# Designing a minibinder for an Rrf2 family transcriptional regulator

The target was an Rrf2 family transcriptional regulator from Spirochaetes bacterium RBG_16_67_19.

Target sequence: MQFSVSIEYAIHGMIYLARAAGEKAVLLADIAAAIKVPKEYMRKIFQMLTRSGLITGRRGAGGGYRLARPAGELTLRQVVEAVEGSLPLYGCLHMRRHCELSLSCPVQKAFDAARQKMAEALQGTTIADLTREIAENRREHSWLKVTA

Starting minibinder: GFRGDMEELMSIIRDLKSEEDVEEHREFAREKFREIREKGYGVSPALLEEYRVRVNRVLDEAMARVQQ

Backbone model:
Amino acid sequence: MQFSVSIEYAIHGMIYLARAAGEKAVLLADIAAAIKVPKEYMRKIFQMLTRSGLITGRRGAGGGYRLARPAGELTLRQVVEAVEGSLPLYGCLHMRRHCELSLSCPVQKAFDAARQKMAEALQGTTIADLTREIAENRREHSWLKVTA
Amino acid sequence: GFRGDMEELMSIIRDLKSEEDVEEHREFAREKFREIREKGYGVSPALLEEYRVRVNRVLDEAMARVQQ
């Protein structure tokens, strides 16, 4: 039911990248420190985002991360799916292996419809939208602080 | 959810290479368990305690491993 906290850190990390000057790669250590997450934990999250094509990374001195595309082209749905794989809302009592309605279960259909509406809503929100709305909030959080 | 987050955390800890990283993750886990205990987040006390014990065991094993 509740989304993974790794999604929270992924979203915060991508907002951090969106607030940085777009051409400069951002060090993982700076992102992890700002969000207050261990660097190796954040590295794992960023590997998932890289594999999904949401960010790009460089190795070595002067390395770091940046958004793979403009923040307005990156959606919350993409971030959630990169971390979770899919948007599971309900698994029909699958411990009942012999349910005769398994392919046409009306309970599963209702939850699939709800999942689809959630996916559509998450698709409608971009990293740019979130970044802009946070910037319009005059209270600053430490994890939003970008060293520029 | 919570179960998946804890399994991922334990997986990361098992691959850590230094005492510093192990202690950093110990502090992270401690703060996360405290937050969940205070806020609830739909996590039962029994489930929280189960994972607190399991995560601490994995941390102790990782510390022993990185020390030799």
């Amino acid at each position: 039911m509740q989304f993974s906290v790794s999604i929270e850190y992924a979203i915060h990390g991508m907002i951090y990248l969106a607030r940085a000057a777009g051409e400069k790669a951002v060090l993982l250590a700076d992102i992890a420190a700002a969000i207050k997450v261990p660097k190796e934990y954040m590295r794992k999250i960023f590997q998932m985002l890289t594999r999904s094509g949401l960010i790009t990374g460089r190795r070595g001195a002067g390395g770091g991360y940046r958004l793979a595309r403009p923040a307005g082209e990156l959606t919350l749905r993409q971030v959630v799916e990169a971390v979770e794989g899919s948007l599971p809302l309900y698994g029909c009592l699958h411990m009942r292996r012999h349910c005769e309605l398994s392919l046409s279960c009306p309970v599963q259909k209702a939850f699939d419809a709800a999942r689809q509406k959630m996916a559509e809503a998450l698709q409608g929100t971009t990293i740019a939208d979130l970044t802009r709305e946070i910037a319009e909030n005059r209270r600053e959080h430490s994890w939003l602080k970008v060293t520029a | 959810g919570f179960r998946g987050d804890m399994e991922e955390l334990m997986s990361i800890i098992r691959d850590l290479k230094s005492e510093e990283d192990v202690e950093e993750h110990r502090e992270f886990a401690r703060e996360k368990f405290r937050e969940i205990r205070e806020k609830g987040y739909g996590v039962s006390p029994a489930l929280l305690e189960e994972y607190r014990v399991r995560v601490n065991r994995v941390l102790d094993e990782a510390m022993a491993r990185v020390q030799q």

Every structure and binding outcome described here came from computational prediction, not measurement.

1. The first mutant changed the binder's leucine 9 to valine in helix 1 and glutamate 24 to aspartate in helix 2. It ranked lower than the starting design, which remained the running best. Leu9 had rested against the target's Tyr41, and Glu24 against its Pro38. Both replacements were shorter and may have fallen out of reach, but the model could not place this binder reliably, and neither change was tested alone.

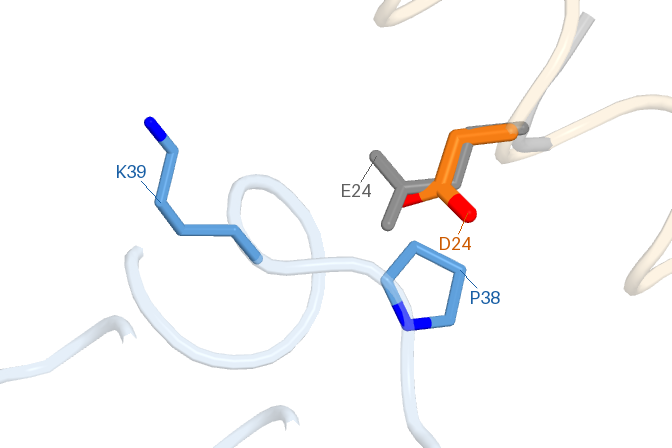
Glutamate 24 to aspartate near the target's Pro38 and Lys39, with the old side chain gray, the new one orange and target residues blue. Only one of the repeated predictions is pictured each time, with dashes for its possible hydrogen bonds; the text goes by what most predictions agree on, which may be fewer bonds.

2. Changing glycine 1 to serine at the binder's tip and isoleucine 12 to leucine in helix 1 gave a mutant that ranked higher, and both changes were kept. Leu12 still lay against the target's Tyr41 and Lys44 but no longer its Glu40, while position 1 only grazed the target before and after. Nearby, the binder's Glu8 gained a hydrogen bond to target Ser6, and its Asp5 stopped packing against target Ser4. Leucine's different branching may have seated the helix better, though the gain belonged to the pair.

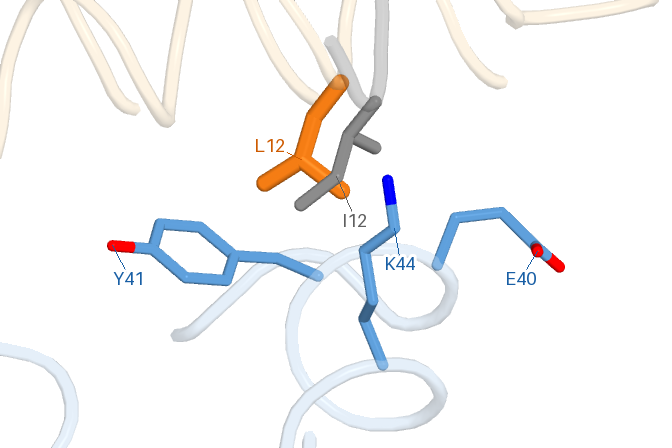
Isoleucine 12 to leucine, with the target's Glu40, Tyr41 and Lys44.

3. With aspartate 21 changed to valine in helix 2, the binder came out far behind in the prediction. Asp21 had been close to the target's Glu40, so removing one of two negative charges might have looked helpful. Yet no dependable bound arrangement emerged. The old contact did not explain this, although an exposed site among charged residues may suit a polar side chain.

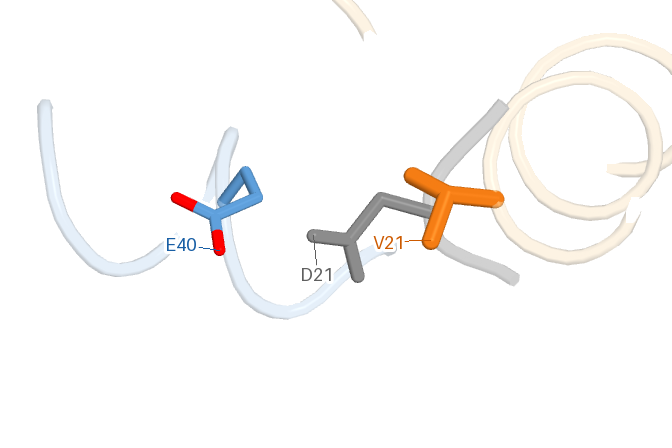
Aspartate 21 to valine, beside the target's Glu40.

4. In a loop of the binder, its own tyrosine 41 was changed to leucine, and the mutant ranked lower. The tyrosine had made no lasting contact, whereas the leucine packed against target Phe3 and formed a backbone hydrogen bond with it. The binder shifted, gaining further hydrogen bonds near its N-terminus but losing Glu8's bond to target Ser6 and Leu16's packing against target Glu40. The new contacts apparently did not make up for the old.

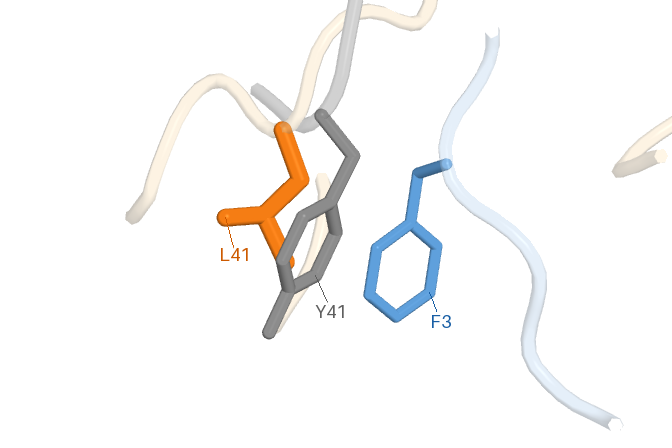
The binder's tyrosine 41 to leucine near target Phe3, with the old binder overlaid on the new pose.

5. Serine 1 to glycine, together with aspartate 15 to glutamate in helix 1, made the design less likely to bind, by the model. Neither residue at position 15 engaged the target consistently. The binder moved, its Gly1 and Phe2 forming backbone hydrogen bonds to the target's Glu84 and Phe3, and its Asp5 replacing Glu8 as the partner of target Ser6. Again, extra bonds at the tip came with what seemed a poorer overall fit.

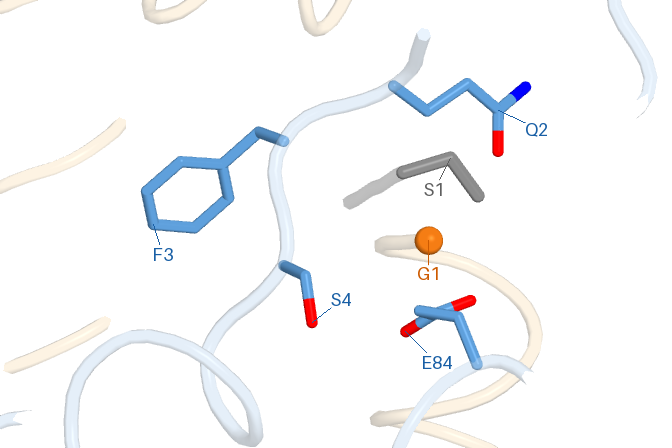
Serine 1 to glycine, with the target's Gln2, Phe3, Ser4 and Glu84.

6. This mutant paired serine 1 to glycine with phenylalanine 28 to histidine in helix 2. It ranked far lower. Phe28 had nestled against the target's Tyr9, Pro38 and Tyr41, and the mutant had no convincing placement on the target. A smaller, more polar ring would plausibly suit that hydrophobic patch poorly, although the glycine may have shared the blame.

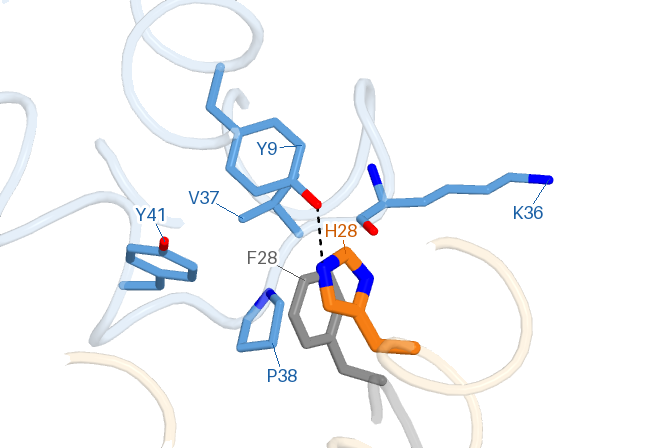
Phenylalanine 28 to histidine, among the target's Tyr9, Val37, Pro38 and Tyr41.

7. Changing lysine 32 to methionine, further along helix 2, left the design behind in the prediction. Lys32 had only brushed target Tyr9, while Met32 packed against target Val5 and the binder's first two residues picked up contacts. However, Glu8 lost its hydrogen bond to target Ser6, and Leu16 left target Glu40. Those losses, also seen in mutant 4, may have outweighed the added hydrophobic contact.

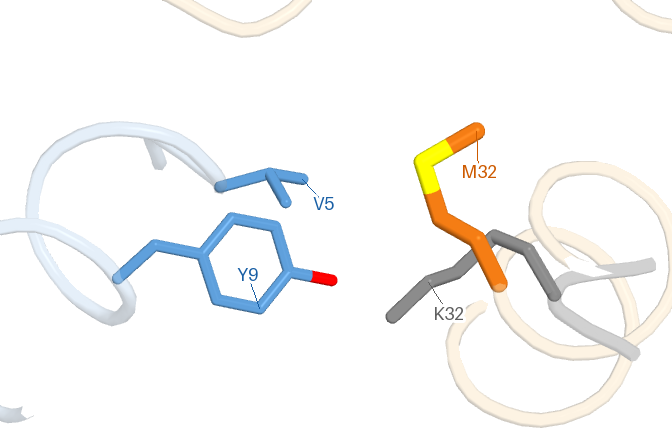
Lysine 32 to methionine, with the target's Val5 and Tyr9.

8. Changing histidine 25 to methionine in helix 2 put the design ahead in the prediction, making it the running best. Both side chains lay against target Pro38, but flexible, nonpolar methionine probably matched the proline's hydrocarbon ring better. The binder's Asp21 also gained a salt bridge to target Lys39, while its Leu9 lost contact with target Tyr41.

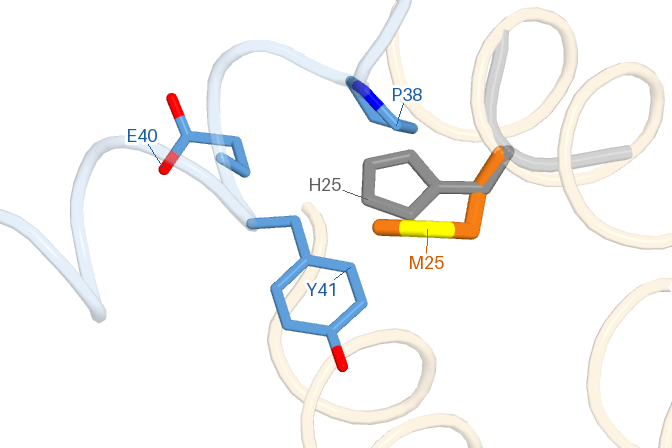
Histidine 25 to methionine, near the target's Pro38, Glu40 and Tyr41.

9. Next came phenylalanine 28 to tyrosine and lysine 32 to glutamine. By the model, this mutant was more likely to bind, and both changes were carried forward. Tyr28 preserved the ring's packing against the target's Tyr9, Pro38 and Tyr41 and added a hydrogen bond to Tyr9. Gln32, like the lysine, only skimmed that residue. The new bond offered a tempting explanation, but this mutant could not separate the two changes.

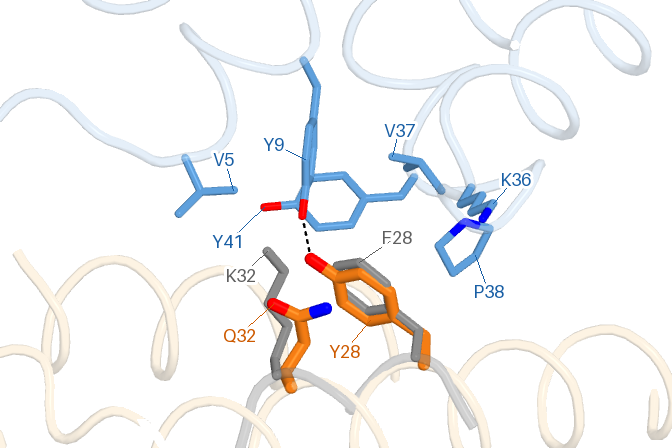
Phenylalanine 28 to tyrosine and lysine 32 to glutamine, with the target's Val5, Tyr9, Pro38 and Tyr41.

10. When methionine 25 was changed to phenylalanine, the mutant ranked higher and became the running best. Methionine had reached only the target's Pro38, whereas the ring also covered its Glu40 and Tyr41. The binder's Asp21 meanwhile stopped packing against Glu40. A broad, flat hydrophobic side chain seemed to fit this surface better than a narrow one.

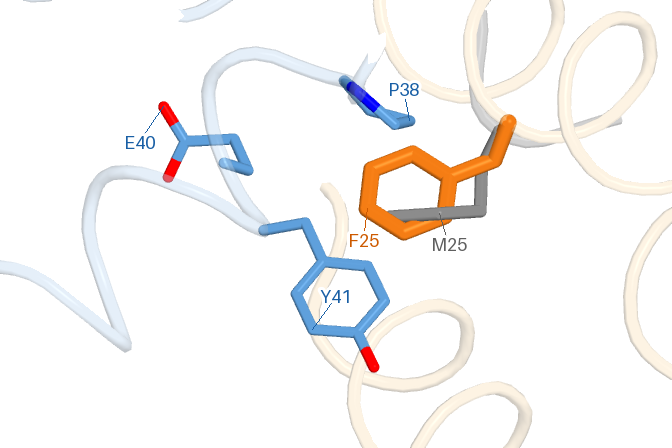
Methionine 25 to phenylalanine, beside the target's Pro38, Glu40 and Tyr41.

11. Tyrosine 28 to arginine made the design far less likely to bind, by the model. Tyr28 had supplied both packing and a hydrogen bond, and with arginine the prediction settled on no trustworthy complex. Arginine can also donate hydrogen bonds, but its charged, flexible chain was probably a poor substitute for a ring among the target's Tyr9, Pro38 and Tyr41.

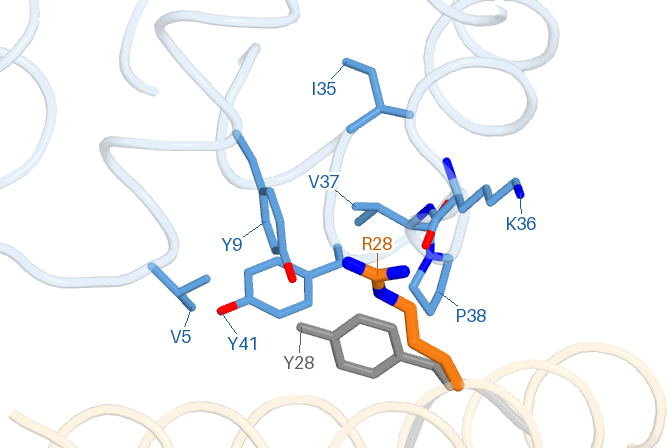
Tyrosine 28 to arginine, with the mutant overlaid on the earlier pose near the target's Tyr9, Val37, Pro38 and Tyr41.

12. A mutant changing phenylalanine 25 to isoleucine ranked lower. Ile25 held on to the target's Pro38 but missed its Glu40 and Tyr41, and the neighboring Glu24 lost both its salt bridge to target Lys39 and its hydrogen bond to that residue's backbone. The binder's Leu12 and Asp21 gained contact with Glu40, apparently without compensating. Position 25 seemed to need reach and shape as well as hydrophobicity.

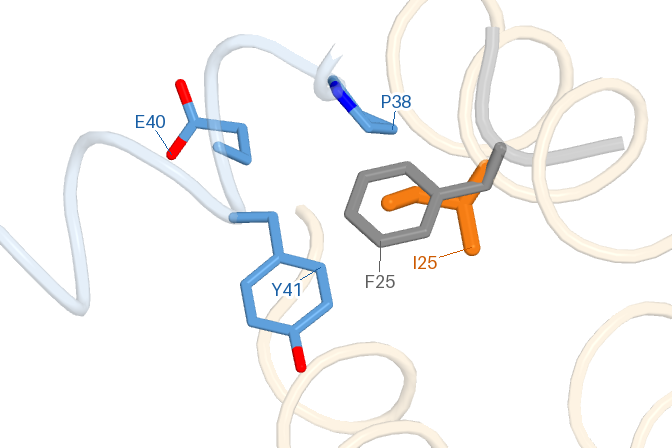
Phenylalanine 25 to isoleucine, with the target's Pro38, Glu40 and Tyr41.

13. Leucine 12 to threonine was combined with phenylalanine 25 to histidine, and the pair came out far behind in the prediction. Thr12 still met the target's Tyr41 and Lys44 and added its Glu40, but His25 touched only Pro38. Glu24 again lost both links to target Lys39. Making two hydrophobic contact residues smaller and more polar was the likely cost, with each one's share unknown.

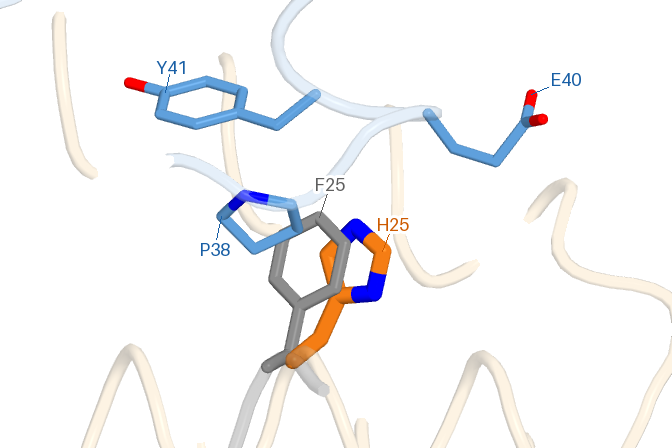
Phenylalanine 25 to histidine, near the target's Pro38, Glu40 and Tyr41.

14. With aspartate 5 changed to histidine in helix 1 and leucine 16 to tyrosine in the following loop, the design ranked far lower. Asp5 had sat against the target's Ser4 and Val5 and hydrogen-bonded to the Val5 backbone. His5 still touched Val5 but bonded to target Tyr41 instead, while Tyr16 kept leucine's contact with target Glu40. The lost backbone bond was a plausible cause, though the bulkier loop residue could also have mattered.

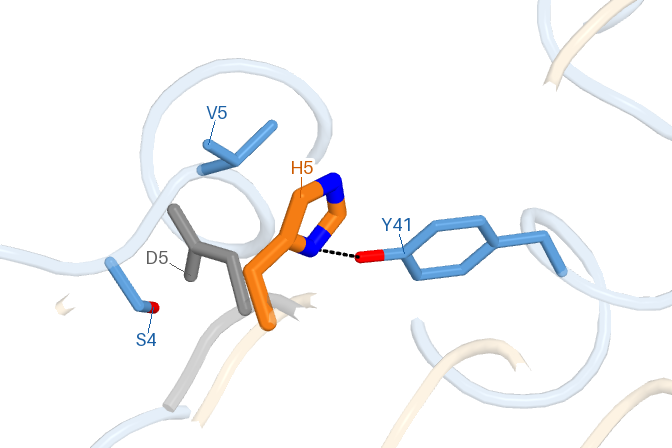
Aspartate 5 to histidine, with the target's Ser4, Val5 and Tyr41.

15. Aspartate 5 to tyrosine, along with leucine 12 to asparagine, gave a mutant much less likely to bind, by the model. Tyr5 touched target Val5 without bonding to its backbone. Asn12 traded leucine's packing against the target's Tyr41 and Lys44 for a hydrogen bond to Lys44. The binder shifted, its Ser1 bonding to target Gln2 and its Glu8 to target Tyr41, but these additions seemed unable to replace what was lost.

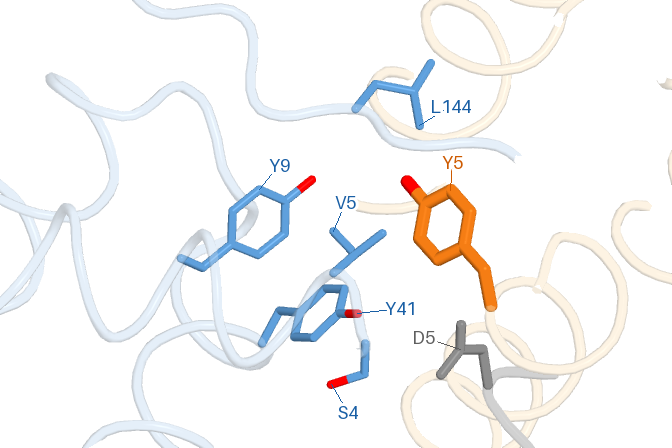
Aspartate 5 to tyrosine, among the target's Ser4, Val5, Tyr9 and Tyr41.

16. Aspartate 5 to threonine, made alone, ranked lower. Thr5 stayed against the target's Val5 but lost the backbone hydrogen bond and the contact with Ser4. This isolated a predicted preference for aspartate. Val5 lay at the start of a target helix, where free backbone NH groups typically welcome a carboxylate, which could explain why none of the replacements reproduced the bond.

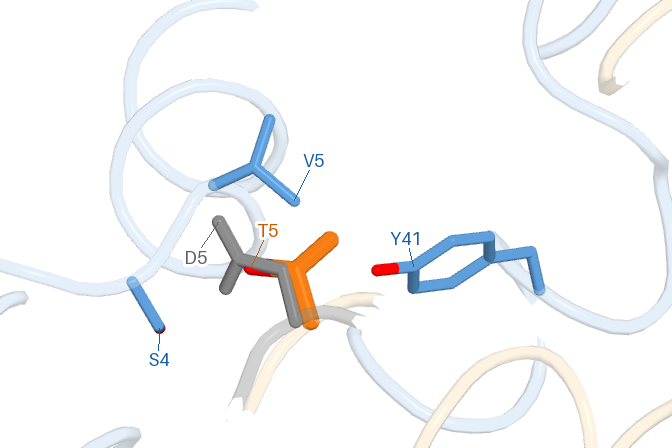
Aspartate 5 to threonine, beside the target's Ser4, Val5 and Tyr41.

17. Methionine 10 to isoleucine in helix 1, with tyrosine 28 to phenylalanine, came out about level in the prediction, so the running best stood. Position 10 had no regular contact with the target in either form. Phe28 lost the hydrogen bond but packed against the target's Tyr9, Val37, Pro38 and Tyr41. Unless Ile10 masked a loss, the ring mattered more than its hydroxyl, a reason for caution in crediting that bond for mutant 9.

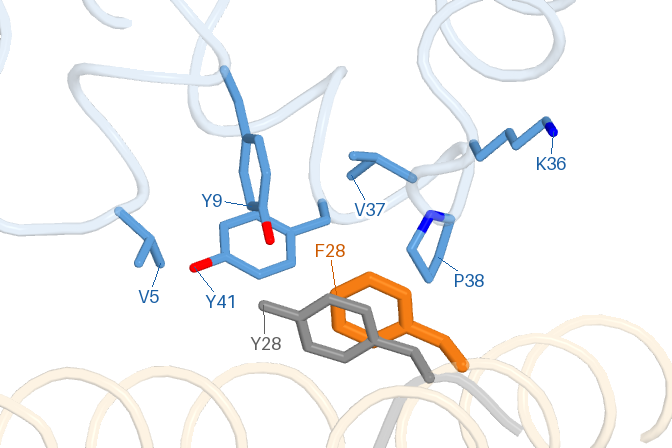
Tyrosine 28 to phenylalanine, with the target's Tyr9, Val37, Pro38 and Tyr41.

The best design overall was mutant 10, which ranked far higher than the start and had a confidently predicted interface. It carried glycine 1 to serine, isoleucine 12 to leucine, histidine 25 to phenylalanine (by way of methionine), phenylalanine 28 to tyrosine and lysine 32 to glutamine.

Final sequence: SFRGDMEELMSLIRDLKSEEDVEEFREYAREQFREIREKGYGVSPALLEEYRVRVNRVLDEAMARVQQ

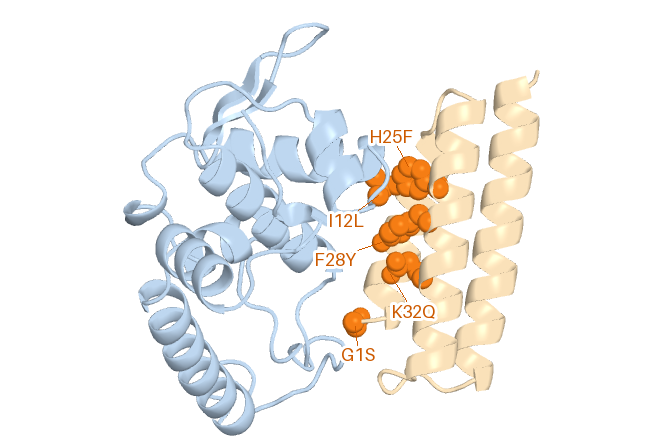
The whole final complex, with the target pale blue, the binder pale orange and side chains that differ from the start as orange spheres.

Against this target, the predictions favored two large aromatic side chains on binder helix 2: phenylalanine at 25, spanning the target's Pro38, Glu40 and Tyr41, and tyrosine or probably phenylalanine at 28, against its Tyr9, Pro38 and Tyr41. Binder leucines extended this packing, Leu12 to target Tyr41 and Lys44 and Leu16 to target Glu40. Around them, the preferred design used acidic side chains, with Asp5 bonding to the target's Val5 backbone, Glu8 to its Ser6 and Glu24 to its Lys39.

The predictions argued against replacing the binder's Asp5, putting valine at 21, shrinking Phe25 or placing arginine at 28. Histidine at 28 and small polar residues at 12 also looked unfavorable, though they were tested only alongside other changes. New contacts at the binder's tip were not favored when they came at the expense of those made by its helices.